A binder for this site on a YdhG-like domain-containing protein from Flavobacteriales has to reconcile two kinds of chemistry. The strands present aromatic and aliphatic side chains that favor burial, but among them and in the nearby loops sit lysines and arginines, whose charges are costly to take out of water. Here a nanobody meets that surface in a ranked series of variants, each compared with its parent, the best design up to that point. All structures and changes in binding are computed rather than measured, and reflect how a prediction rates each variant's interface.

Target sequence: MKPSEVYILRQSSAFQEIIFYVISVIEQEIEGVELLFKWGIPYFYYHKKPFIYIAPNKTKGFVDVGFARGFQLHLHQSILIDENRNTVKSLRYFNIDSVDDSVLRDLIQEAKLLYKKIA

Starting nanobody: EVQLVESGGGLVQPGGSLRLSCAASGFTFDPDYGIGWVRRAPGKGEELVARYNLGFGFTYYADSVKGRFTISADISKNTAYLQMNSLRVEDTAVYYCAREDIISEEEGYFDIWGQGTLVTVSS

The predicted pose of the binder on its target:
Amino acid sequence: MKPSEVYILRQSSAFQEIIFYVISVIEQEIEGVELLFKWGIPYFYYHKKPFIYIAPNKTKGFVDVGFARGFQLHLHQSILIDENRNTVKSLRYFNIDSVDDSVLRDLIQEAKLLYKKIA
Amino acid sequence: EVQLVESGGGLVQPGGSLRLSCAASGFTFDPDYGIGWVRRAPGKGEELVARYNLGFGFTYYADSVKGRFTISADISKNTAYLQMNSLRVEDTAVYYCAREDIISEEEGYFDIWGQGTLVTVSS
Repeated sequence: MKPSEVYILRQSSAFQEIIFYVISVIEQEIEGVELLFKWGIPYFYYHKKPFIYIAPNKTKGFVDVGFARGFQLHLHQSILIDENRNTVKSLRYFNIDSVDDSVLRDLIQEAKLLYKKIA
Repeated sequence: EVQLVESGGGLVQPGGSLRLSCAASGFTFDPDYGIGWVRRAPGKGEELVARYNLGFGFTYYADSVKGRFTISADISKNTAYLQMNSLRVEDTAVYYCAREDIISEEEGYFDIWGQGTLVTVSS
């Protein structure tokens, strides 16, 4: 079993539902994306660079979906959370019903454009 | 020219504190990189002390320093820091700042190293 799968299966069923859905959407939207287990969390790479991480926060009760180059995104800025970070912006999902599919897919596709070629 | 320059080392008593700095030039801190602190004690190999993910802000610490050392970065100053508290004699080492290249297949692969700064903990 892959380390990312072990990690996800240890989460609550509510968090698992969110995490697996977000994974499926990213893999649908981005050909050639690679899901790794880095820094102790599920971590998508695209063109060999950090793309999106997925980190449950049990204490605050949400799943954090962080865009590595989130400060370079322009869509849906009122929804993205920066928490005084300098590069990352996140979507934060408290339950599956709060996942806005169109917003998620829009941001994934915009983020994809930031990753055209390795050097 | 890509460089990392450490500073802040010196002599300190057990239980004391030091703050190491690592100033970067020739590249900008961004999510493509991490910063690590590696130490080498006399007659011993290298020990990875701490890692910092510049994009997400995630940290990693060796068990030997957990709860005592804190890694951080100020992206606007292009500088990373290692705050070392509750220092012990066994923390005596040359401390190196290093850039982690996230393109590498291995975690903890460092492609750029500083020259090191000596920390001596003794009574």

Residues are numbered sequentially along each chain, not by an antibody scheme.

## Variant 1: E100→S and I102→D

Making E100→S and I102→D together in the binder's CDR3 is predicted to be harmful. The pair moves a negative charge along the loop and removes a hydrophobic side chain. Neither the start nor the variant docks convincingly, so there are no contacts to explain the difference. The start remains the parent.

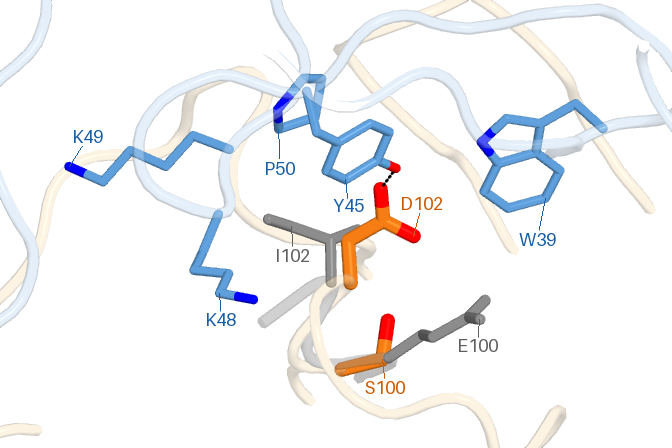
E100→S and I102→D with target W39, Y45, K49 and P50, old side chains in gray, new ones in orange and target residues in blue. In every panel, a dashed line is a polar contact in that particular model; the description keeps to bonds found in a majority of the models.

## Variant 2: I102→F

The single CDR3 mutation I102→F is predicted to be very helpful. Where the parent has no reliable placement, there is now a defined interface: F102 rests against target W39 and P50, and its backbone hydrogen-bonds to target Y45. Aromatic rings pair well with tryptophan and proline, which probably gives the loop an anchor. F102 is carried forward.

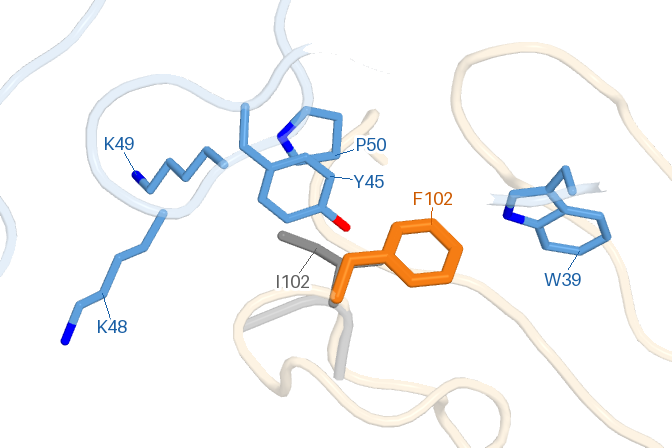
I102→F with target W39, Y45, K48, K49 and P50.

## Variant 3: P31→D

In CDR1, P31→D is predicted to be strongly harmful. The parent's proline lies against target A68 and T87, whereas the variant cannot be placed with confidence. Aspartate may be too polar for that patch, or the loop may miss proline's rigidity.

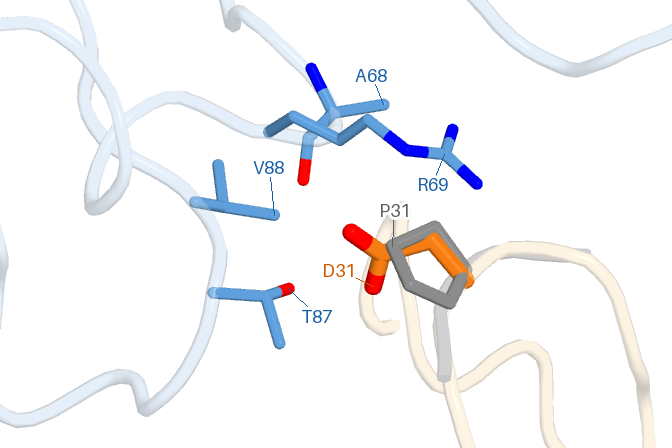
P31→D laid onto the parent's pose, with target A68, R69 and T87.

## Variant 4: P31→Y and E107→W

Combining P31→Y in CDR1 with E107→W in CDR3 is predicted to do serious harm. In the parent, P31 meets target A68 and T87, while E107 lies along target K38 and hydrogen-bonds to the backbone of target W39. The variant has no dependable pose. Either large ring could crowd the interface, but their effects cannot be separated.

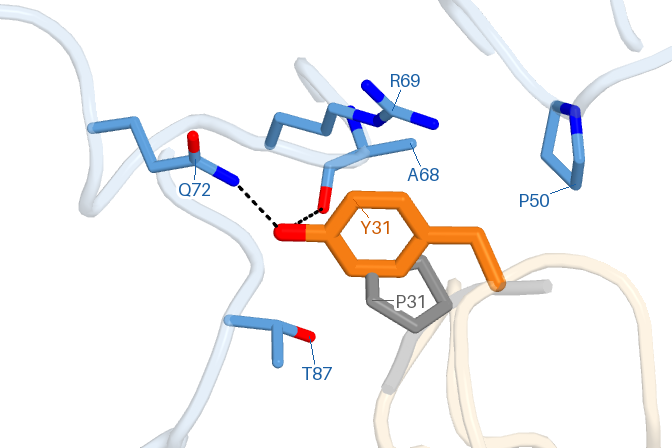
P31→Y with target A68, R69, Q72 and T87.

## Variant 5: F102→V

Shrinking the CDR3 aromatic with F102→V is very harmful in the prediction. The parent's ring engages target W39 and P50, and without it the docking becomes uncertain again. Valine, like the original isoleucine, is hydrophobic, so this position seems to need the reach or flat face of a ring as well.

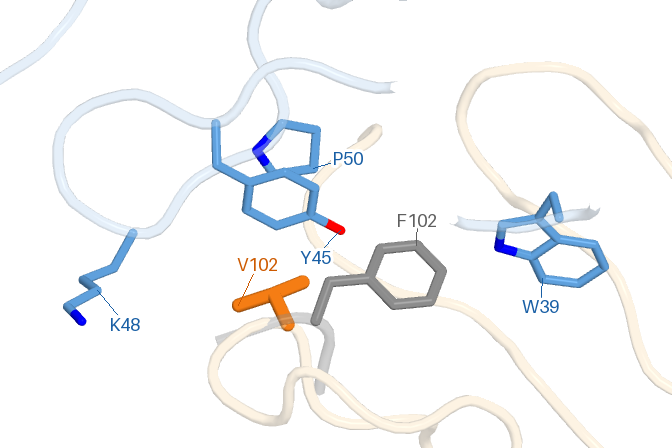
F102→V beside target W39, Y45, K48 and P50.

## Variant 6: D32→E

D32→E in CDR1 is predicted to be highly harmful. D32 sits against target K49 and forms salt bridges with both K49 and R69. Glutamate keeps the charge, yet yields no credible complex. Its extra methylene may put the carboxylate out of register with the two basic groups.

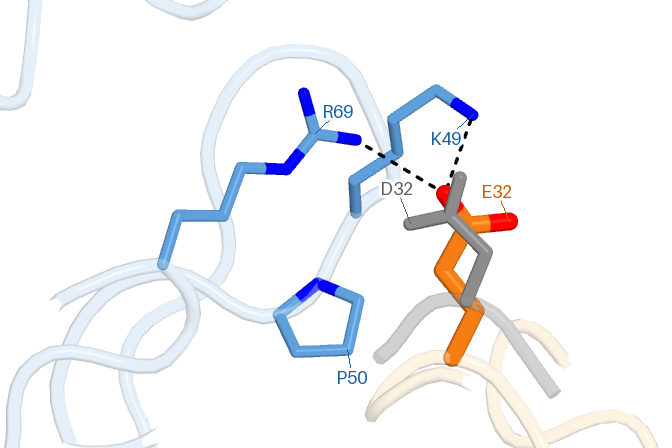
D32→E with target K49, P50 and R69.

## Variant 7: E100→D

Shortening a CDR3 acid, E100→D, is expected to be very harmful. E100 only grazes target W39, so its contacts do not explain why the variant loses a defined pose. An effect on the loop's own conformation is possible.

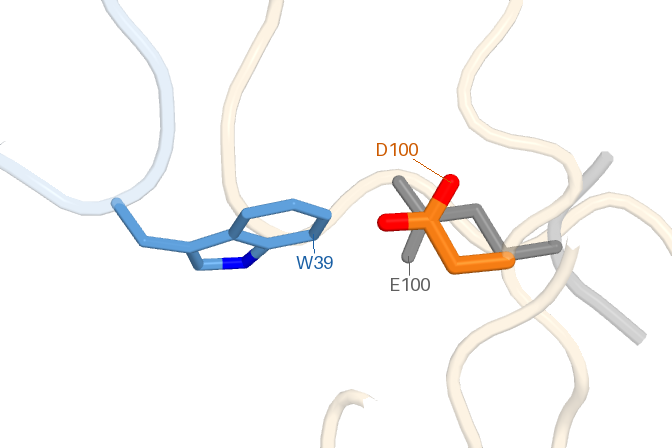
E100→D near target W39.

## Variant 8: D32→W and T59→V

Together, D32→W in CDR1 and T59→V in CDR2 are predicted to be severely harmful. The parent's D32 pairs with target K49 and R69, while T59 merely brushes target W39. The variant finds no reliable placement. Losing the salt bridges is the likelier cause, though T59→V is never tested alone.

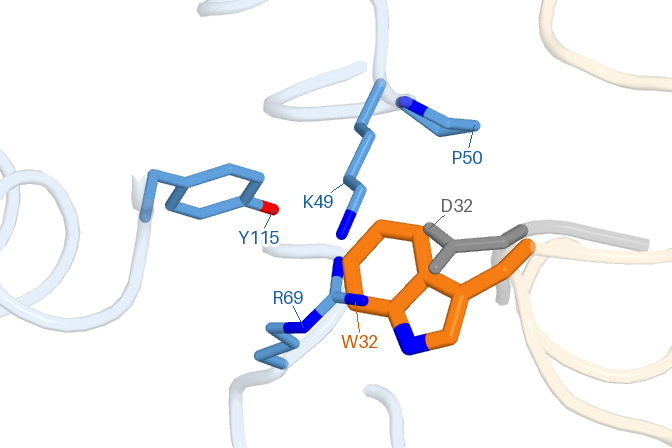
D32→W superposed on the parent's pose, with target K49, P50 and R69.

## Variant 9: P31→Q and F56→M

Pairing P31→Q in CDR1 with F56→M in CDR2 is predicted to be helpful. Q31 keeps proline's contacts with target A68 and T87 and also reaches R69. M56 retains target Y43 and Y53, giving up F67, A68 and V88 and picking up W39.

Elsewhere, binder D32 slips off target K49, and hydrogen bonds are lost from binder N53 to target Y43 and from the binder's G55 backbone to target T87. The more flexible side chains may fit well enough to compensate, but neither can take the credit alone. Both pass into the new parent.

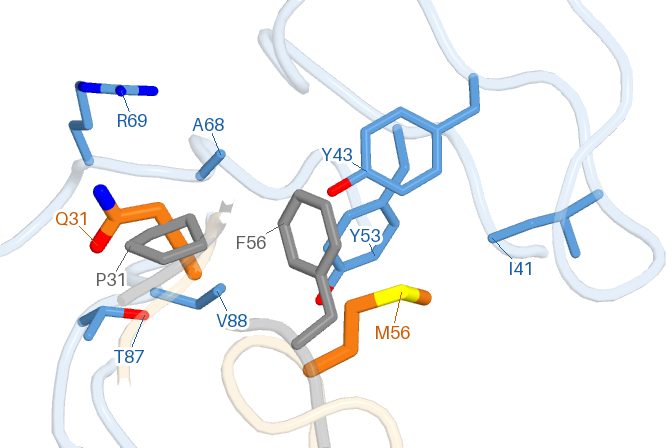
P31→Q and F56→M with target Y43, Y53, A68, R69 and T87.

## Variant 10: E107→L

In CDR3, E107→L is predicted to be very harmful. Leucine leans on target K38 but cannot replace glutamate's hydrogen bond to the backbone of target W39. Binder M56 also loses touch with W39. This strand appears to want a polar partner for its backbone more than extra hydrophobic contact.

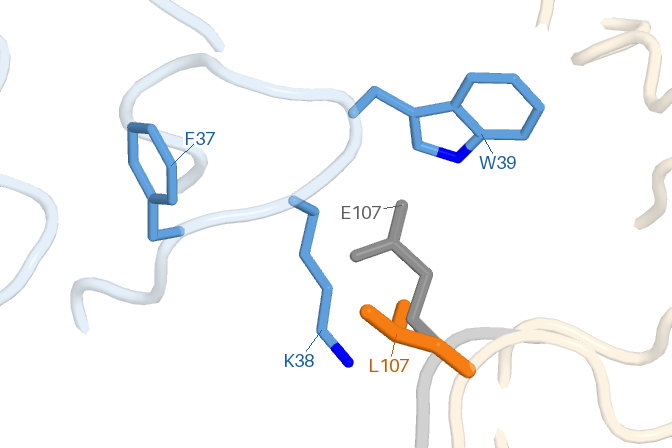
E107→L alongside target F37, K38 and W39.

## Variant 11: D32→N

The prediction for D32→N in CDR1 is strongly harmful. The salt bridge to target R69 disappears, leaving asparagine only skimming K49, P50 and R69, and binder M56 again parts from target W39. Since the amide is nearly the same size as the acid, the missing charge is the probable cause.

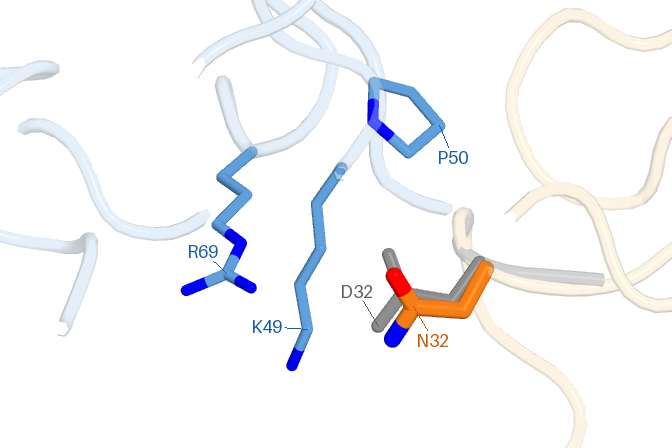
D32→N with target K49, P50 and R69.

## Variant 12: I103→S

I103→S in CDR3 is predicted to be helpful. Isoleucine contacts target I118, whereas serine lightly touches target K48 and K49. Binder E105 is also no longer close to the like-charged target E34. That relief, or a small polar residue's compatibility with the lysines, may outweigh the lost packing. Binder M56 leaves target W39 here too, suggesting that this contact is dispensable. S103 joins the parent.

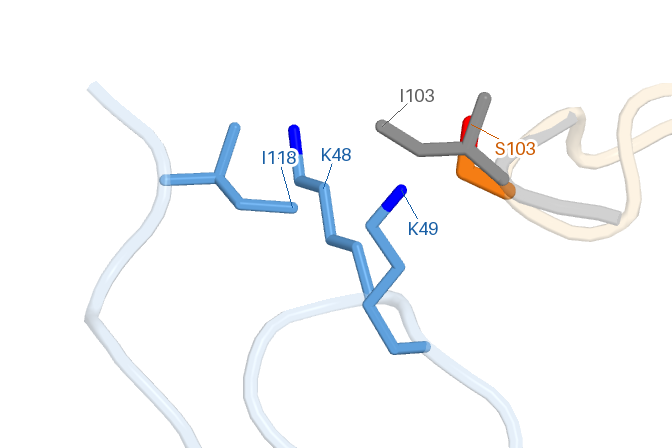
I103→S with target K48, K49 and I118.

## Variant 13: N53→L

In the binder's CDR2, N53→L is predicted to be highly harmful. Both side chains contact target W39, but their surroundings shift. Binder Y52 and L54 gain contacts with the target loop at N86 and T87, while binder R51 and F58 come off W39 and the backbone of binder E105 loses its hydrogen bond to target K38. Trading the strand for the loop looks like a poor exchange.

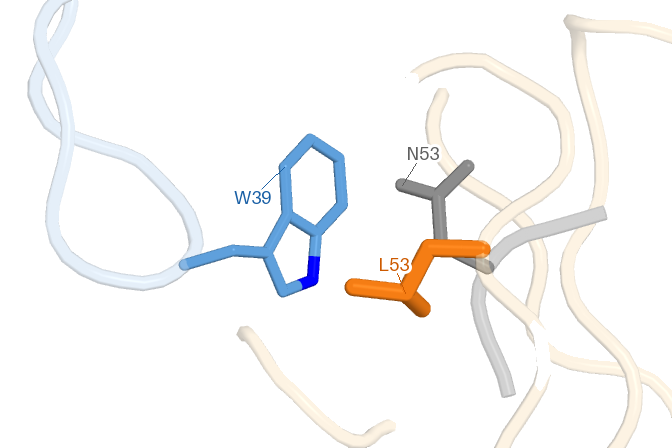
Binder N53→L next to target W39.

## Variant 14: D32→I

D32→I in CDR1 is expected to do substantial harm. In this parent, D32 once more bridges target K49 and R69; with isoleucine, no trustworthy pose emerges. A hydrocarbon cannot balance either charge, and the substitutions here collectively suggest a need for both aspartate's charge and its length.

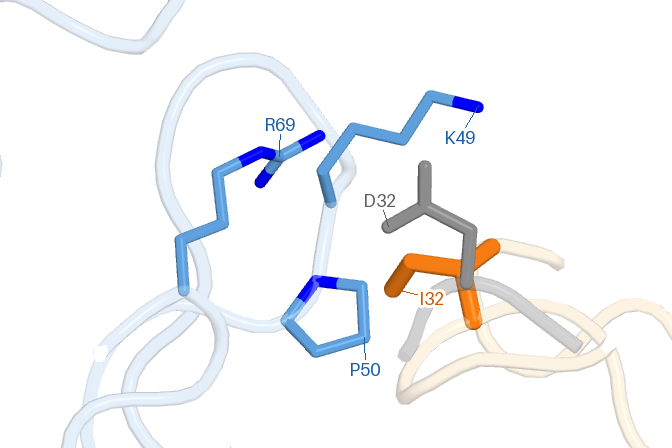
D32→I laid onto the parent's pose, with target K49, P50 and R69.

## Variant 15: S104→I

S104→I in CDR3 is predicted to be harmless, leaving the design about level with its parent. Either side chain hardly reaches target K38, which suggests a peripheral position. A new contact between binder F58 and target I41 brings no evident benefit, and the parent keeps S104.

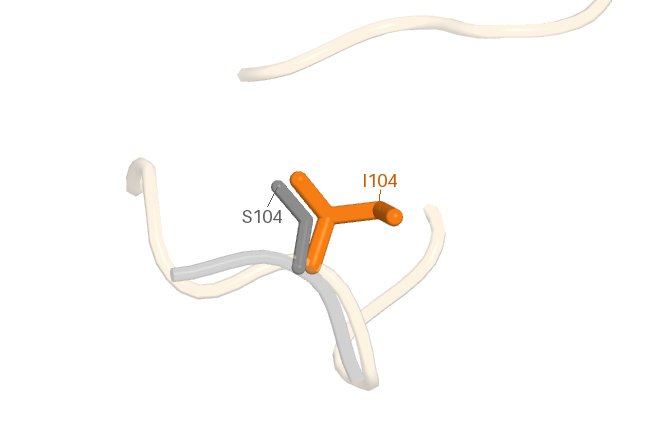
S104→I, with no target residue near enough to be drawn.

## Variant 16: M56→P

In CDR2, M56→P is predicted to be helpful. Methionine spans target I41, Y43 and Y53; proline keeps Y53 and adds V88, while binder F58 settles against target I41 and Y53. The compact, rigid residue may shape the loop and make room for that nearby ring. P56 is carried forward.

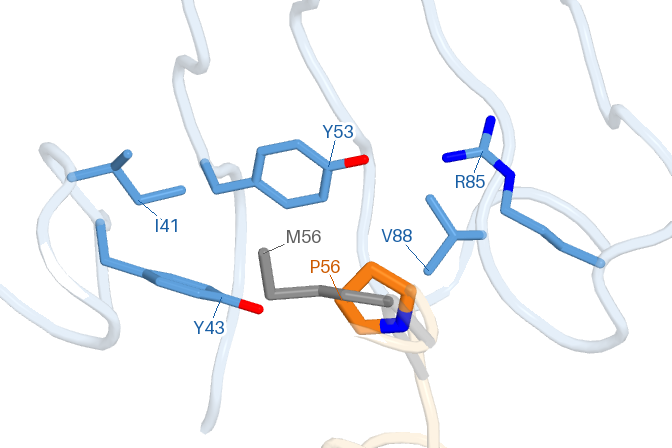
M56→P with target I41, Y43, Y53 and V88.

## Variant 17: Q31→D

Q31→D in CDR1 is predicted to be harmful. Aspartate exchanges glutamine's packing against target A68, R69 and T87 for a salt bridge to R69. New hydrogen bonds also run from the backbones of binder L54 and G55 to target N86, and from that of binder S104 to target K38. These apparently fail to repay the lost packing, perhaps because binder D32 already pairs with R69. Q31 stays.

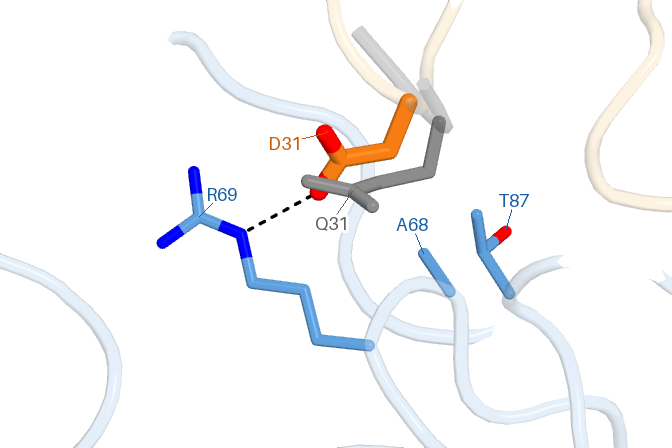
Q31→D with target A68, R69 and T87.

## What the predictions favor

The best design is variant 16, which differs from the start by P31→Q, F56→P, I102→F and I103→S. Its interface is confidently modelled, and its predicted binding is far better than the start's.

Final nanobody: EVQLVESGGGLVQPGGSLRLSCAASGFTFDQDYGIGWVRRAPGKGEELVARYNLGPGFTYYADSVKGRFTISADISKNTAYLQMNSLRVEDTAVYYCAREDFSSEEEGYFDIWGQGTLVTVSS

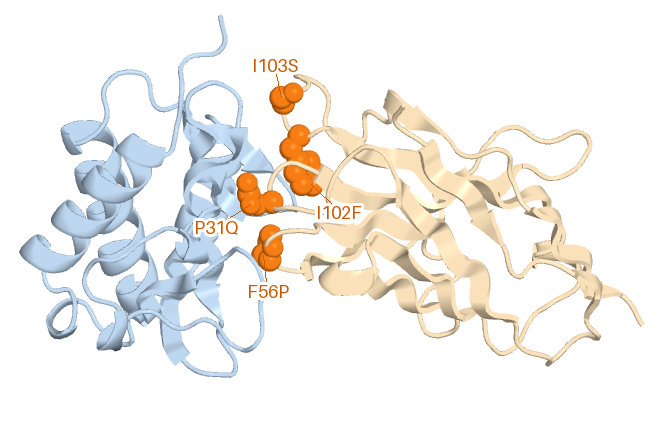
The final complex, with the target pale blue, the binder pale orange and side chains that differ from the start as orange spheres.

The predictions favor a binder that surrounds target W39. An aromatic ring at binder position 102 is central, lying against target W39 and P50, with binder R51, N53 and F58 also meeting the tryptophan and E107 hydrogen-bonding to its backbone. A second anchor is the short acid D32, paired with target K49 and R69. Around these, the preferred binder has an uncharged residue at 31 that covers target A68 and T87, a compact proline at 56 against target Y53 and V88, and a small polar residue at 103.

They disfavor branched aliphatic residues at binder position 102, a longer or neutral side chain at 32, leucine at 53 or 107, and shortening E100. Although the site is basic, aspartate at 31 is disfavored in both backgrounds tried: negative charge seems to pay only where it fits precisely and costs no useful packing.